# Reading a Thioredoxin-Family Surface Through Mutations

The target is a thioredoxin family protein from Saccharibacillus, possibly shown here as a single domain. The binder, a small helical protein, covers a surface made of target helices and a neighboring loop. Much of that surface is greasy, but arginines line part of it, so a good partner must offer both nonpolar bulk and well-placed polar or negative groups. The structures and binding outcomes below were all computed from predicted interfaces; none has been measured.

Target sequence: MRPPQHVRNSVRGQAGTCHLASRFHAGRRPQTRRGGAIAVVRESTERELLGWIEAGERRIIVFGHTPFCGTCRVARRMLEVVEQMNPEIDIYALDLNFAPEFIQKYRVRSTPSLSVFEPGTRGEPRTAYAMQSVPYLLDFIG

Starting binder sequence: PPSSAEMIRFFVRALKEEGPEAVREVLEDLIFFFNLPPDLRSKLEALYRKVKSSGGGDYSEEKRELIRILEESARELEREAAQ

The predicted pose of the binder on its target:
């Protein structure tokens, strides 16, 4: 019952309010604005991510995925649009086949997943498994 | 999060900064990943069919039409918000 790759049915009405527009960096299709790699939704390692989460100095957003997962490919594209629309959002991809500690520690139950770690919350993420639409994901990330 | 009008204007700016080759990708992003009002969806789907059926590969006319559709939609949403 999955939609075709790169296709999501989005005929449903908008669910929430899209406020807080003043933080949106309109008019740019970002490459990255920070030094380093140009990639959106950058692939990262478990070691890197666990280190950054433990440091707790900034928001860390993790997209959990596996190879050959059609719904993961659709979700990744949505998250790429999210990053393009809001360059202050940095999303890190994690191949869950190589992330047993992350899965166990944060209780990741399925793929795709999106986990948001706020600074100072000591490893208690908010996790979504339903990648409904770009507006939904923007609202979830907050 | 951005308003519906602000999301639409993001795509207008992206189209103006990119060449006509971006038209198909923008249409796909809007049609498949956003909750569009039925009138806007219908217009975008009609344009998408035209883009998919083109053999020439120059989407300059379709780019102008897409920008027009999106700007009109953004203005309508902005007027509604001001009332």
């Amino acid at each position: 019952m999955r939609p075709p790759q790169h296709v999501r049915n989005s005929v449903r009405g908008q669910a929430g309010t899209c406020h807080l527009a003043s933080r949106f960096h309109a008019g740019r299709r970002p490459q990255t604005r920070r030094g380093g790699a140009i990639a959106v939704v950058r692939e990262s390692t478990e070691r890197e991510l666990l280190g950054w989460i433990e440091a707790g100095e900034r928001r860390i957003i993790v997209f959990g995925h596996t190879p050959f997962c059609g719904t993961c490919r659709v979700a990744r594209r949505m998250l790429e649009v999210v990053e393009q629309m809001n360059p202050e959002i940095d999303i890190y991809a994690l191949d869950l086949n190589f992330a047993p500690e992350f899965i166990q520690k944060y209780r990741v139950r399925s793929t795709p997943s999106l986990s948001v770690f706020e600074p100072g919350t000591r490893g208690e993420p908010r996790t979504a498994y339903a990648m409904q639409s770009v507006p939904y994901l923007l609202d979830f990330i907050g | 999060p951005p308003s519906s009008a602000e999301m639409i204007r993001f795509f207008v700016r992206a189209l103006k900064e990119e060449g006509p080759e971006a038209v198909r990708e923008v249409l796909e992003d809007l049609i498949f990943f956003f909750n569009l009002p039925p009138d806007l969806r219908s217009k975008l789907e009609a344009l998408y069919r035209k883009v998919k059926s083109s053999g020439g590969g120059d989407y300059s006319e379709e780019k102008r039409e897409l920008i027009r559709i999106l700007e009109e939609s953004a203005r309508e949403l902005e007027r509604e918000a001001a009332q």

In the starting model, the binder's first helix placed Met7 on the target's Met85, Pro135 and Leu138, and Phe10 on Phe24, Gln84 and Met85. On its second helix, Glu25 and Asp29 formed salt bridges with the target's Arg77. Phe33 covered Val74, Arg77 and Met78 and made a backbone-to-backbone hydrogen bond with Val134. Just after that helix, Phe34 sat among Val81, Met85, Val134 and Pro135. Near the binder's start, Pro2 rested on Leu138.

Each trial below altered the parent, meaning the best design up to that point.

## Trial 1: P1N and S60E

With the parent as the point of comparison, the predicted binding outcome for P1N with S60E was a gain, plain in size. Pro1, in the leading loop, had only grazed the target's Asp139. Asn1 packed against Leu138 and its side chain hydrogen-bonded to that residue's backbone. Position 60, on helix 4, had no steady target contact before or after. The polar amide of asparagine probably suited this edge, though the pose also shifted and the two mutations were not separated. Both were carried into the new parent.

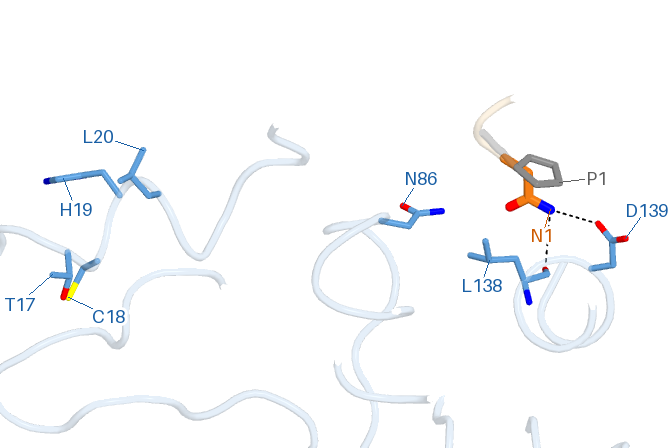
Close-up of P1N, with the old side chain in gray, the new one in orange and target residues, including Leu138 and Asp139, in blue. Here and below, any dashes link polar atoms that lie close in one sampled model; the text goes by what most predictions agree on, which may be fewer bonds.

## Trial 2: F11L, E18D, E28D and F33Y

For binding to the target, this set of four mutations was predicted to be strongly detrimental. In the parent, Phe11 packed on the target's Arg28 and Met85, Glu18 formed a salt bridge with Arg28, and Phe33 covered Val74, Arg77 and Met78. Glu28 had no steady contact. The mutant was not placed reliably, so its new contacts cannot be read. One possible factor is that F33Y brought a polar hydroxyl to a largely nonpolar area, but any of the four could have contributed. The parent stayed.

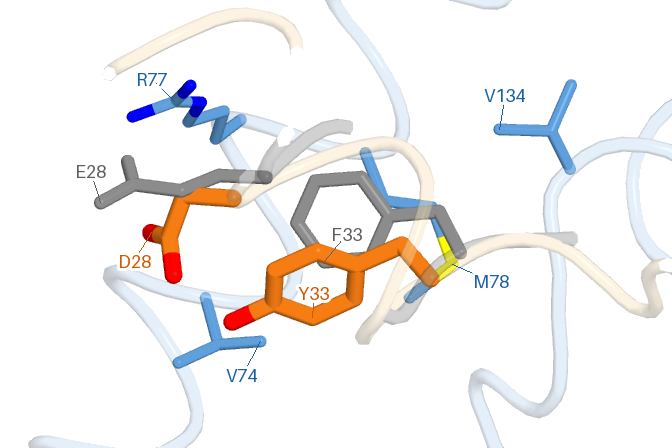
Close-up of F33Y and E28D, laid onto the earlier design's pose, with the target's Val74, Arg77, Met78 and Val134.

## Trial 3: E18V and E25N

E18V with E25N, binding outlook: likely negative, by a wide predicted margin. Glu18, on helix 1, had paired with the target's Arg28, while Glu25, on helix 2, only brushed Arg28 and Arg29. The model gave no dependable placement for the mutant. Valine carries no charge, so E18V removed a natural partner for an arginine, which may explain part of the fall. The share owed to E25N is unknown. Neither mutation was kept.

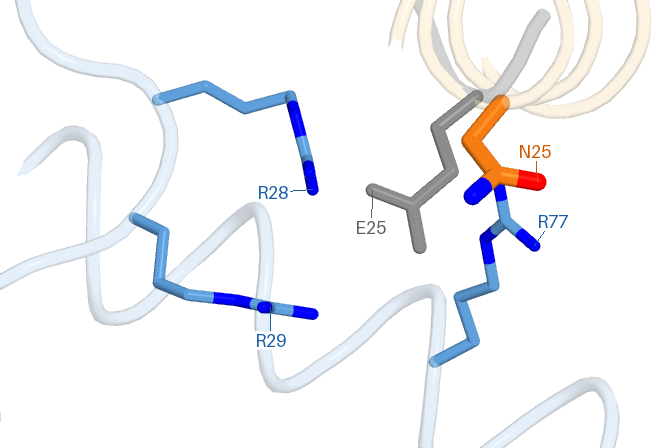
Close-up of E25N, laid onto the earlier design's pose, with the target's Arg28, Arg29 and Arg77.

## Trial 4: M7I and E18Y

Predicted binding verdict, M7I and E18Y in the binder: much worsened. Met7 had reached the target's Met85, Pro135 and Leu138; Ile7 kept only Met85. Tyr18 found no steady contact in place of Glu18's salt bridge with Arg28. The pose moved, and Asn1's hydrogen bond and Phe11's packing on Met85 disappeared too. Isoleucine is shorter than methionine, which may be why it covered less of the surface. The two effects remain entangled, and the parent stood.

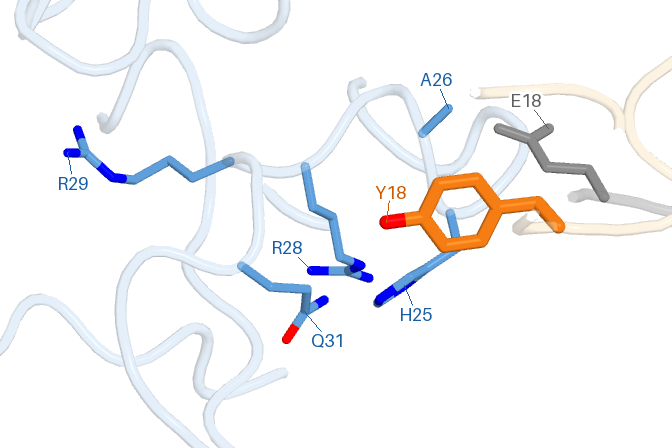
Close-up of E18Y, with nearby target residues including His25, Arg28 and Arg29.

## Trial 5: R9S, E18K, D29N and F34Y

Measured against the parent, the predicted binding outcome for R9S, E18K, D29N and F34Y was a large loss. Arg9 had no steady contact to lose. Glu18 had bridged to the target's Arg28, Asp29 to both Arg28 and Arg77, and Phe34 had filled a site lined by Val81, Met85, Val134 and Pro135. No trustworthy pose emerged for the mutant. E18K set a positive charge where a negative one had faced arginine, a likely source of repulsion, but the set was tested only as a whole. It was dropped.

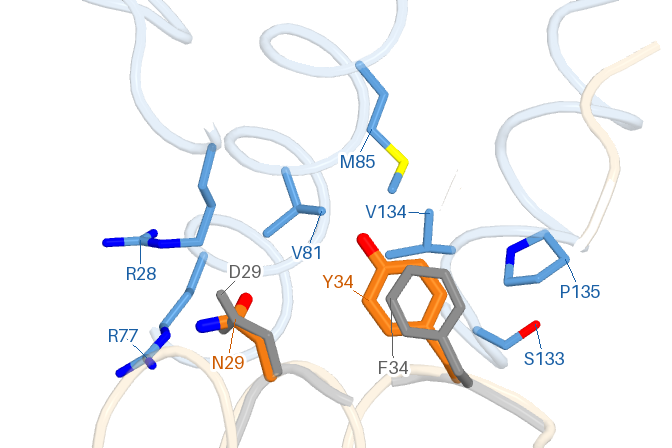
Close-up of F34Y and D29N, laid onto the earlier design's pose, with target residues including Arg77, Met85, Val134 and Pro135.

## Trial 6: E25Q and F33L

For binding to the target, E25Q with F33L was predicted to be beneficial, a plain improvement. Glu25 had only skimmed the target's Arg28 and Arg29, whereas Gln25 packed on Arg77. Leu33 gave up Phe33's contact with Val74 but kept Arg77, Met78 and the backbone hydrogen bond with Val134. Leucine is smaller yet still nonpolar, so it plausibly suited the same surface. The pose shifted, and neither mutation was tested alone. Both entered the new parent.

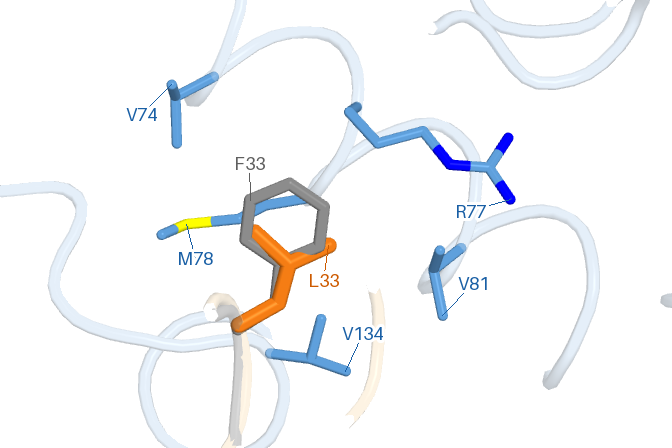
Close-up of F33L, with the old binder laid onto the new pose, and the target's Val74, Arg77, Met78, Val81 and Val134.

## Trial 7: P2W, E6M, E17Q and F32I

P2W, E6M, E17Q and F32I, binding outlook: likely neutral. Trp2 reached further than Pro2, packing on the target's Met85 as well as Leu138 and hydrogen-bonding to Asn86. Gln17, however, lost Glu17's salt bridge with Arg23. Position 6 stayed out of steady contact, and position 32 made only slight ones. As the pose shifted, Leu33 gained Val134, while Asn1 lost Leu138 and Phe11 lost Met85. These gains and losses may have offset each other. The parent was retained.

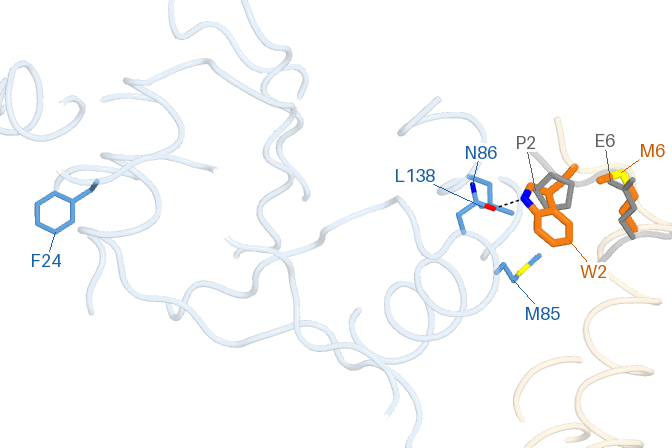
Close-up of P2W and E6M, with the target's Phe24, Met85, Asn86 and Leu138.

## Trial 8: E6H, F10M, F32L and L33R

Predicted binding verdict, E6H, F10M, F32L and L33R in the binder: much worsened. In the parent, Phe10 packed on the target's Leu20, Phe24, Gln84 and Met85, and Leu33 on Arg77 and Met78. Phe32 made only a glancing contact with Met78, and Glu6 made none that lasted. The mutant's placement could not be trusted. L33R pointed a positive charge toward a site that already holds the target's Arg77, so repulsion is a reasonable suspicion, though not an isolated cause. None of the four was kept.

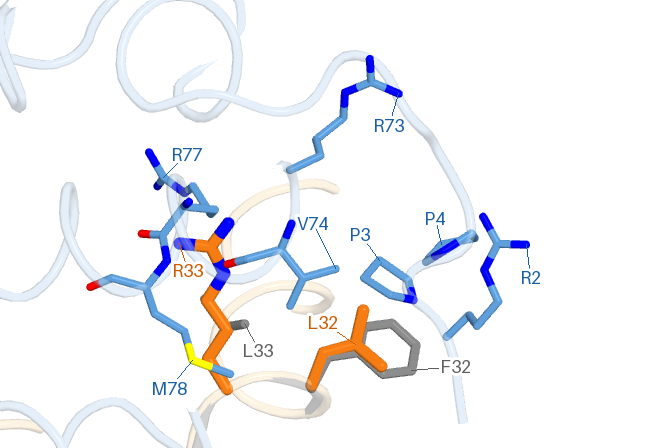
Close-up of L33R and F32L, laid onto the earlier design's pose, with target residues including Arg73, Val74, Arg77 and Met78.

## Trial 9: M7F, F10Q, E17R and A22L

The predicted binding outcome for M7F, F10Q, E17R and A22L, compared with the parent, was a large loss. Met7 had covered the target's Met85, Pro135 and Leu138; Phe10 had covered Leu20, Phe24, Gln84 and Met85; Glu17 had paired with Arg23. Ala22 had no steady contact. With no reliable pose for the mutant, the new side chains cannot be assigned partners. F10Q replaced an aromatic ring with a polar amide on a mostly greasy patch, a plausible contributor among several. The parent remained.

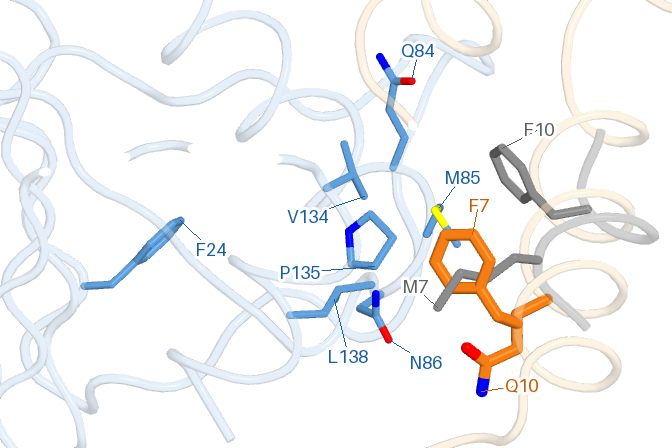
Close-up of M7F and F10Q, with target residues including Phe24, Met85, Pro135 and Leu138.

## Trial 10: E17W and A22Y

For binding to the target, E17W with A22Y was predicted to be strongly detrimental. Trp17 exchanged Glu17's contact with the target's Arg23 for packing on Arg29, and Tyr22 packed on Arg33, where Ala22 had touched nothing steadily. The pose shifted, and Asn1 lost its hydrogen bond to Leu138's backbone. Losing the Arg23 salt bridge is a weak explanation by itself, since E17Q lost it too in a set that held level. Two bulky aromatics may have disturbed the fit, but the contacts do not settle it. Both were discarded.

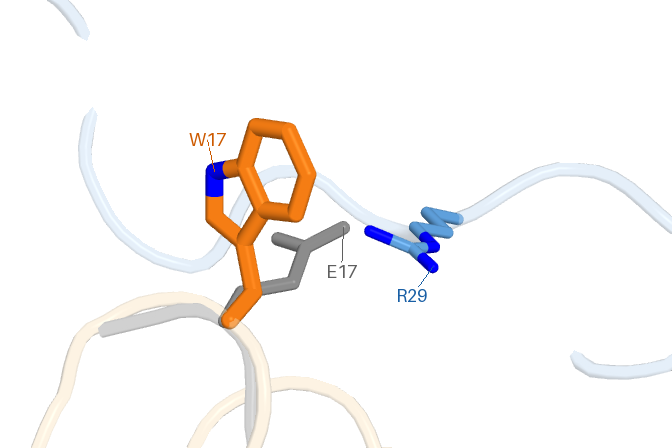
Close-up of E17W, with the old binder laid onto the new pose, and the target's Arg29.

## Trial 11: F11L and A14I

F11L with A14I, binding outlook: likely negative, and heavily so. Leu11 still packed on the target's Met85, as Phe11 had. Ala14, further along helix 1, had lightly touched Leu20, and Ile14 lost even that. The pose shifted as well. The lost aromatic ring at position 11 may have mattered, but these small contact changes do not account for so large a predicted fall. The parent was unchanged.

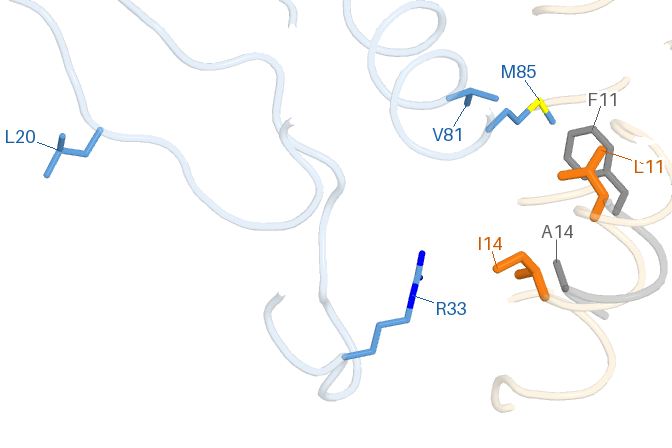
Close-up of F11L and A14I, with the target's Leu20, Arg33, Val81 and Met85.

## Trial 12: E28Q and F34E

Predicted binding verdict, E28Q and F34E in the binder: much worsened. Glu28 had no steady contact, whereas Phe34 packed on the target's Val81, Met85, Val134 and Pro135. The mutant lacked a dependable pose. Placing a negative charge among those nonpolar side chains is unfavorable, which makes F34E the likelier culprit, although E28Q was never tested separately from it. The parent kept its phenylalanine.

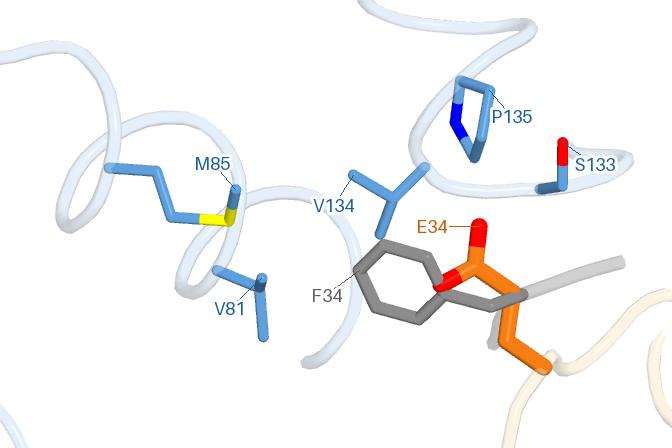
Close-up of F34E, with the target's Val81, Met85, Ser133, Val134 and Pro135.

## Trial 13: Q25E and D29W

Set beside the parent, Q25E with D29W had a predicted binding outcome of a large loss. Gln25 had packed on the target's Arg77, and Asp29 had formed a salt bridge with the same arginine. The mutant's pose was unreliable. D29W exchanged a compact negative group for a large neutral ring, so losing the charge pairing is a plausible reason. Q25E restored the starting residue, and its own effect cannot be separated. Neither mutation advanced.

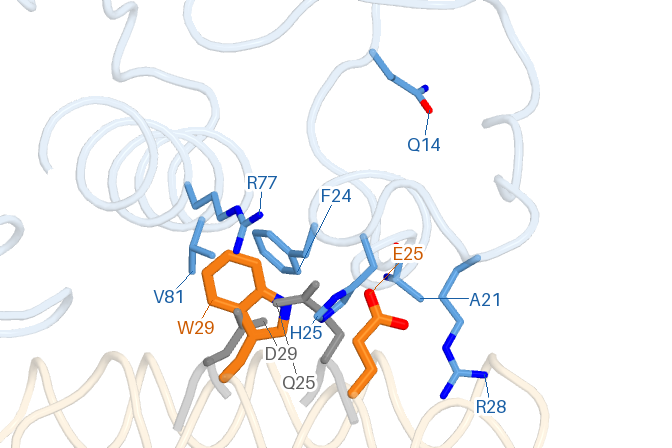
Close-up of Q25E and D29W, with target residues including Phe24, Arg28, Arg77 and Val81.

## Trial 14: E18A and E28Y

For binding to the target, E18A with E28Y was predicted to be strongly detrimental. In this parent Glu18 only lightly touched the target's His19 and Leu20, and Ala18 made no steady contact. Tyr28 gained just a faint touch on Val74 and Arg77. The larger change came elsewhere: as the pose shifted, Phe11 and Phe34 both lost their packing on Met85. That lost nonpolar contact may underlie the fall, but which mutation caused the shift is unclear. The parent stayed in place.

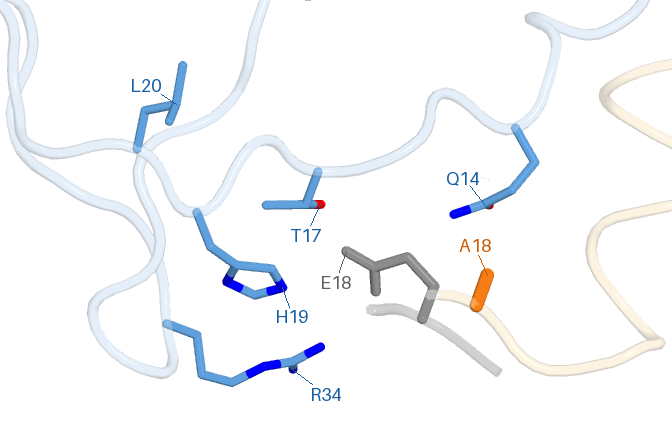
Close-up of E18A, with the target's Gln14, Thr17, His19, Leu20 and Arg34.

## Trial 15: A14V, N35P, S42R and G57T

A14V, N35P, S42R and G57T, binding outlook: likely positive, a plain predicted improvement. Asn35, in the loop after helix 2, had barely met the target's Ser133; Pro35 packed on Pro135. Val14 lost Ala14's faint touch on Leu20, and positions 42 and 57 made no steady contact before or after. Proline's nonpolar ring plausibly suits a proline neighbor, but the pose shifted and the other three mutations may have helped. All four joined the new parent.

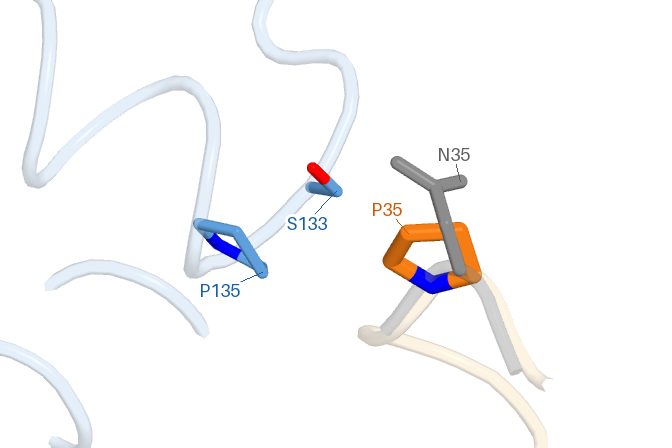
Close-up of N35P, with the target's Ser133 and Pro135.

## Trial 16: N1A, M7I, E18D and F34Y

Predicted binding verdict, N1A, M7I, E18D and F34Y in the binder: much worsened. Asn1 had packed on the target's Leu138, Met7 on Met85, Pro135 and Leu138, and Phe34 on Val81, Met85, Val134 and Pro135. Glu18 had no steady contact in this parent. The mutant was not placed with confidence. Trimming Asn1 and Met7 probably reduced nonpolar coverage, but the individual shares are unknown. The parent from Trial 15 therefore stood.

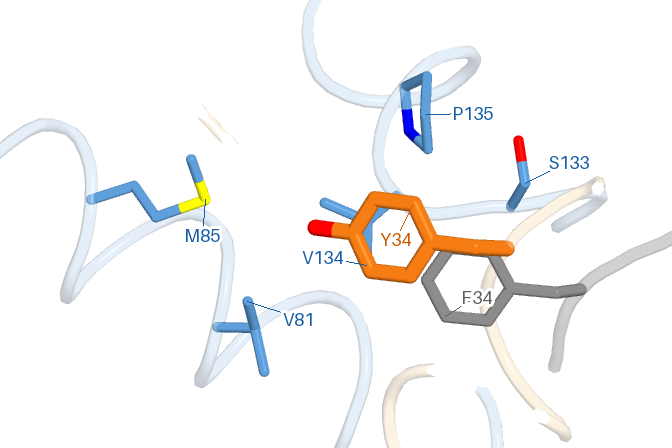
Close-up of F34Y, with the target's Val81, Met85, Ser133, Val134 and Pro135.

## The final design

The best design overall was the one from Trial 15, carrying P1N, A14V, E25Q, F33L, N35P, S42R, G57T and S60E. It was predicted to bind far better than the starting design, with a confidently modeled interface.

Final binder sequence: NPSSAEMIRFFVRVLKEEGPEAVRQVLEDLIFLFPLPPDLRRKLEALYRKVKSSGGTDYEEEKRELIRILEESARELEREAAQ

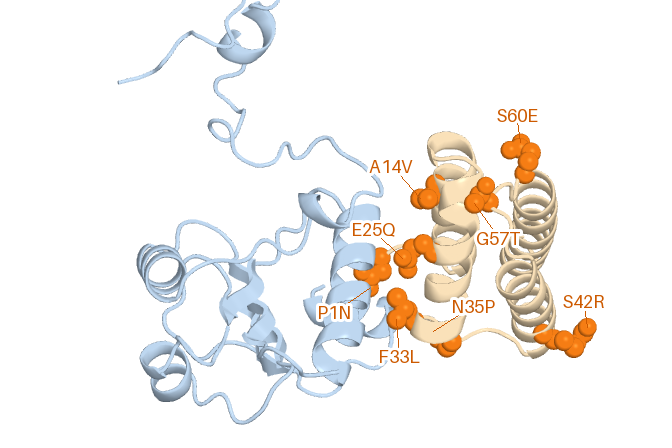
The whole final complex, with the target in pale blue, the binder in pale orange and the side chains that differ from the start as orange spheres.

## What this target wants from a binder

The predictions favor a nonpolar core built from Met7, Phe10, Phe11 and Phe34 of the binder, gathered around the target's Met85. Every set that replaced one of them fell sharply. For Phe34, both a hydroxyl and a negative charge appeared in failing sets, so a purely nonpolar aromatic is the safer choice. All these changes had company, so the evidence is suggestive.

Position 33 favors a nonpolar side chain: leucine appeared in an improved set, tyrosine and arginine in poor ones. Near the target's Arg77, the predictions favor keeping Asp29 for its salt bridge, with Gln25 beside it. At the edges, Asn1 against Leu138 and Pro35 against Pro135 both arrived in improved sets.

Glu18 deserves caution. Every set that changed it fell, yet its contacts varied from parent to parent and were absent in the last, so its role is unresolved. Glu17 looks more tolerant of glutamine than of arginine or tryptophan. Above all, the predictions advise against putting charge into the greasy center, positive groups beside the target's arginines, or shorter side chains where Met7 reaches across the surface.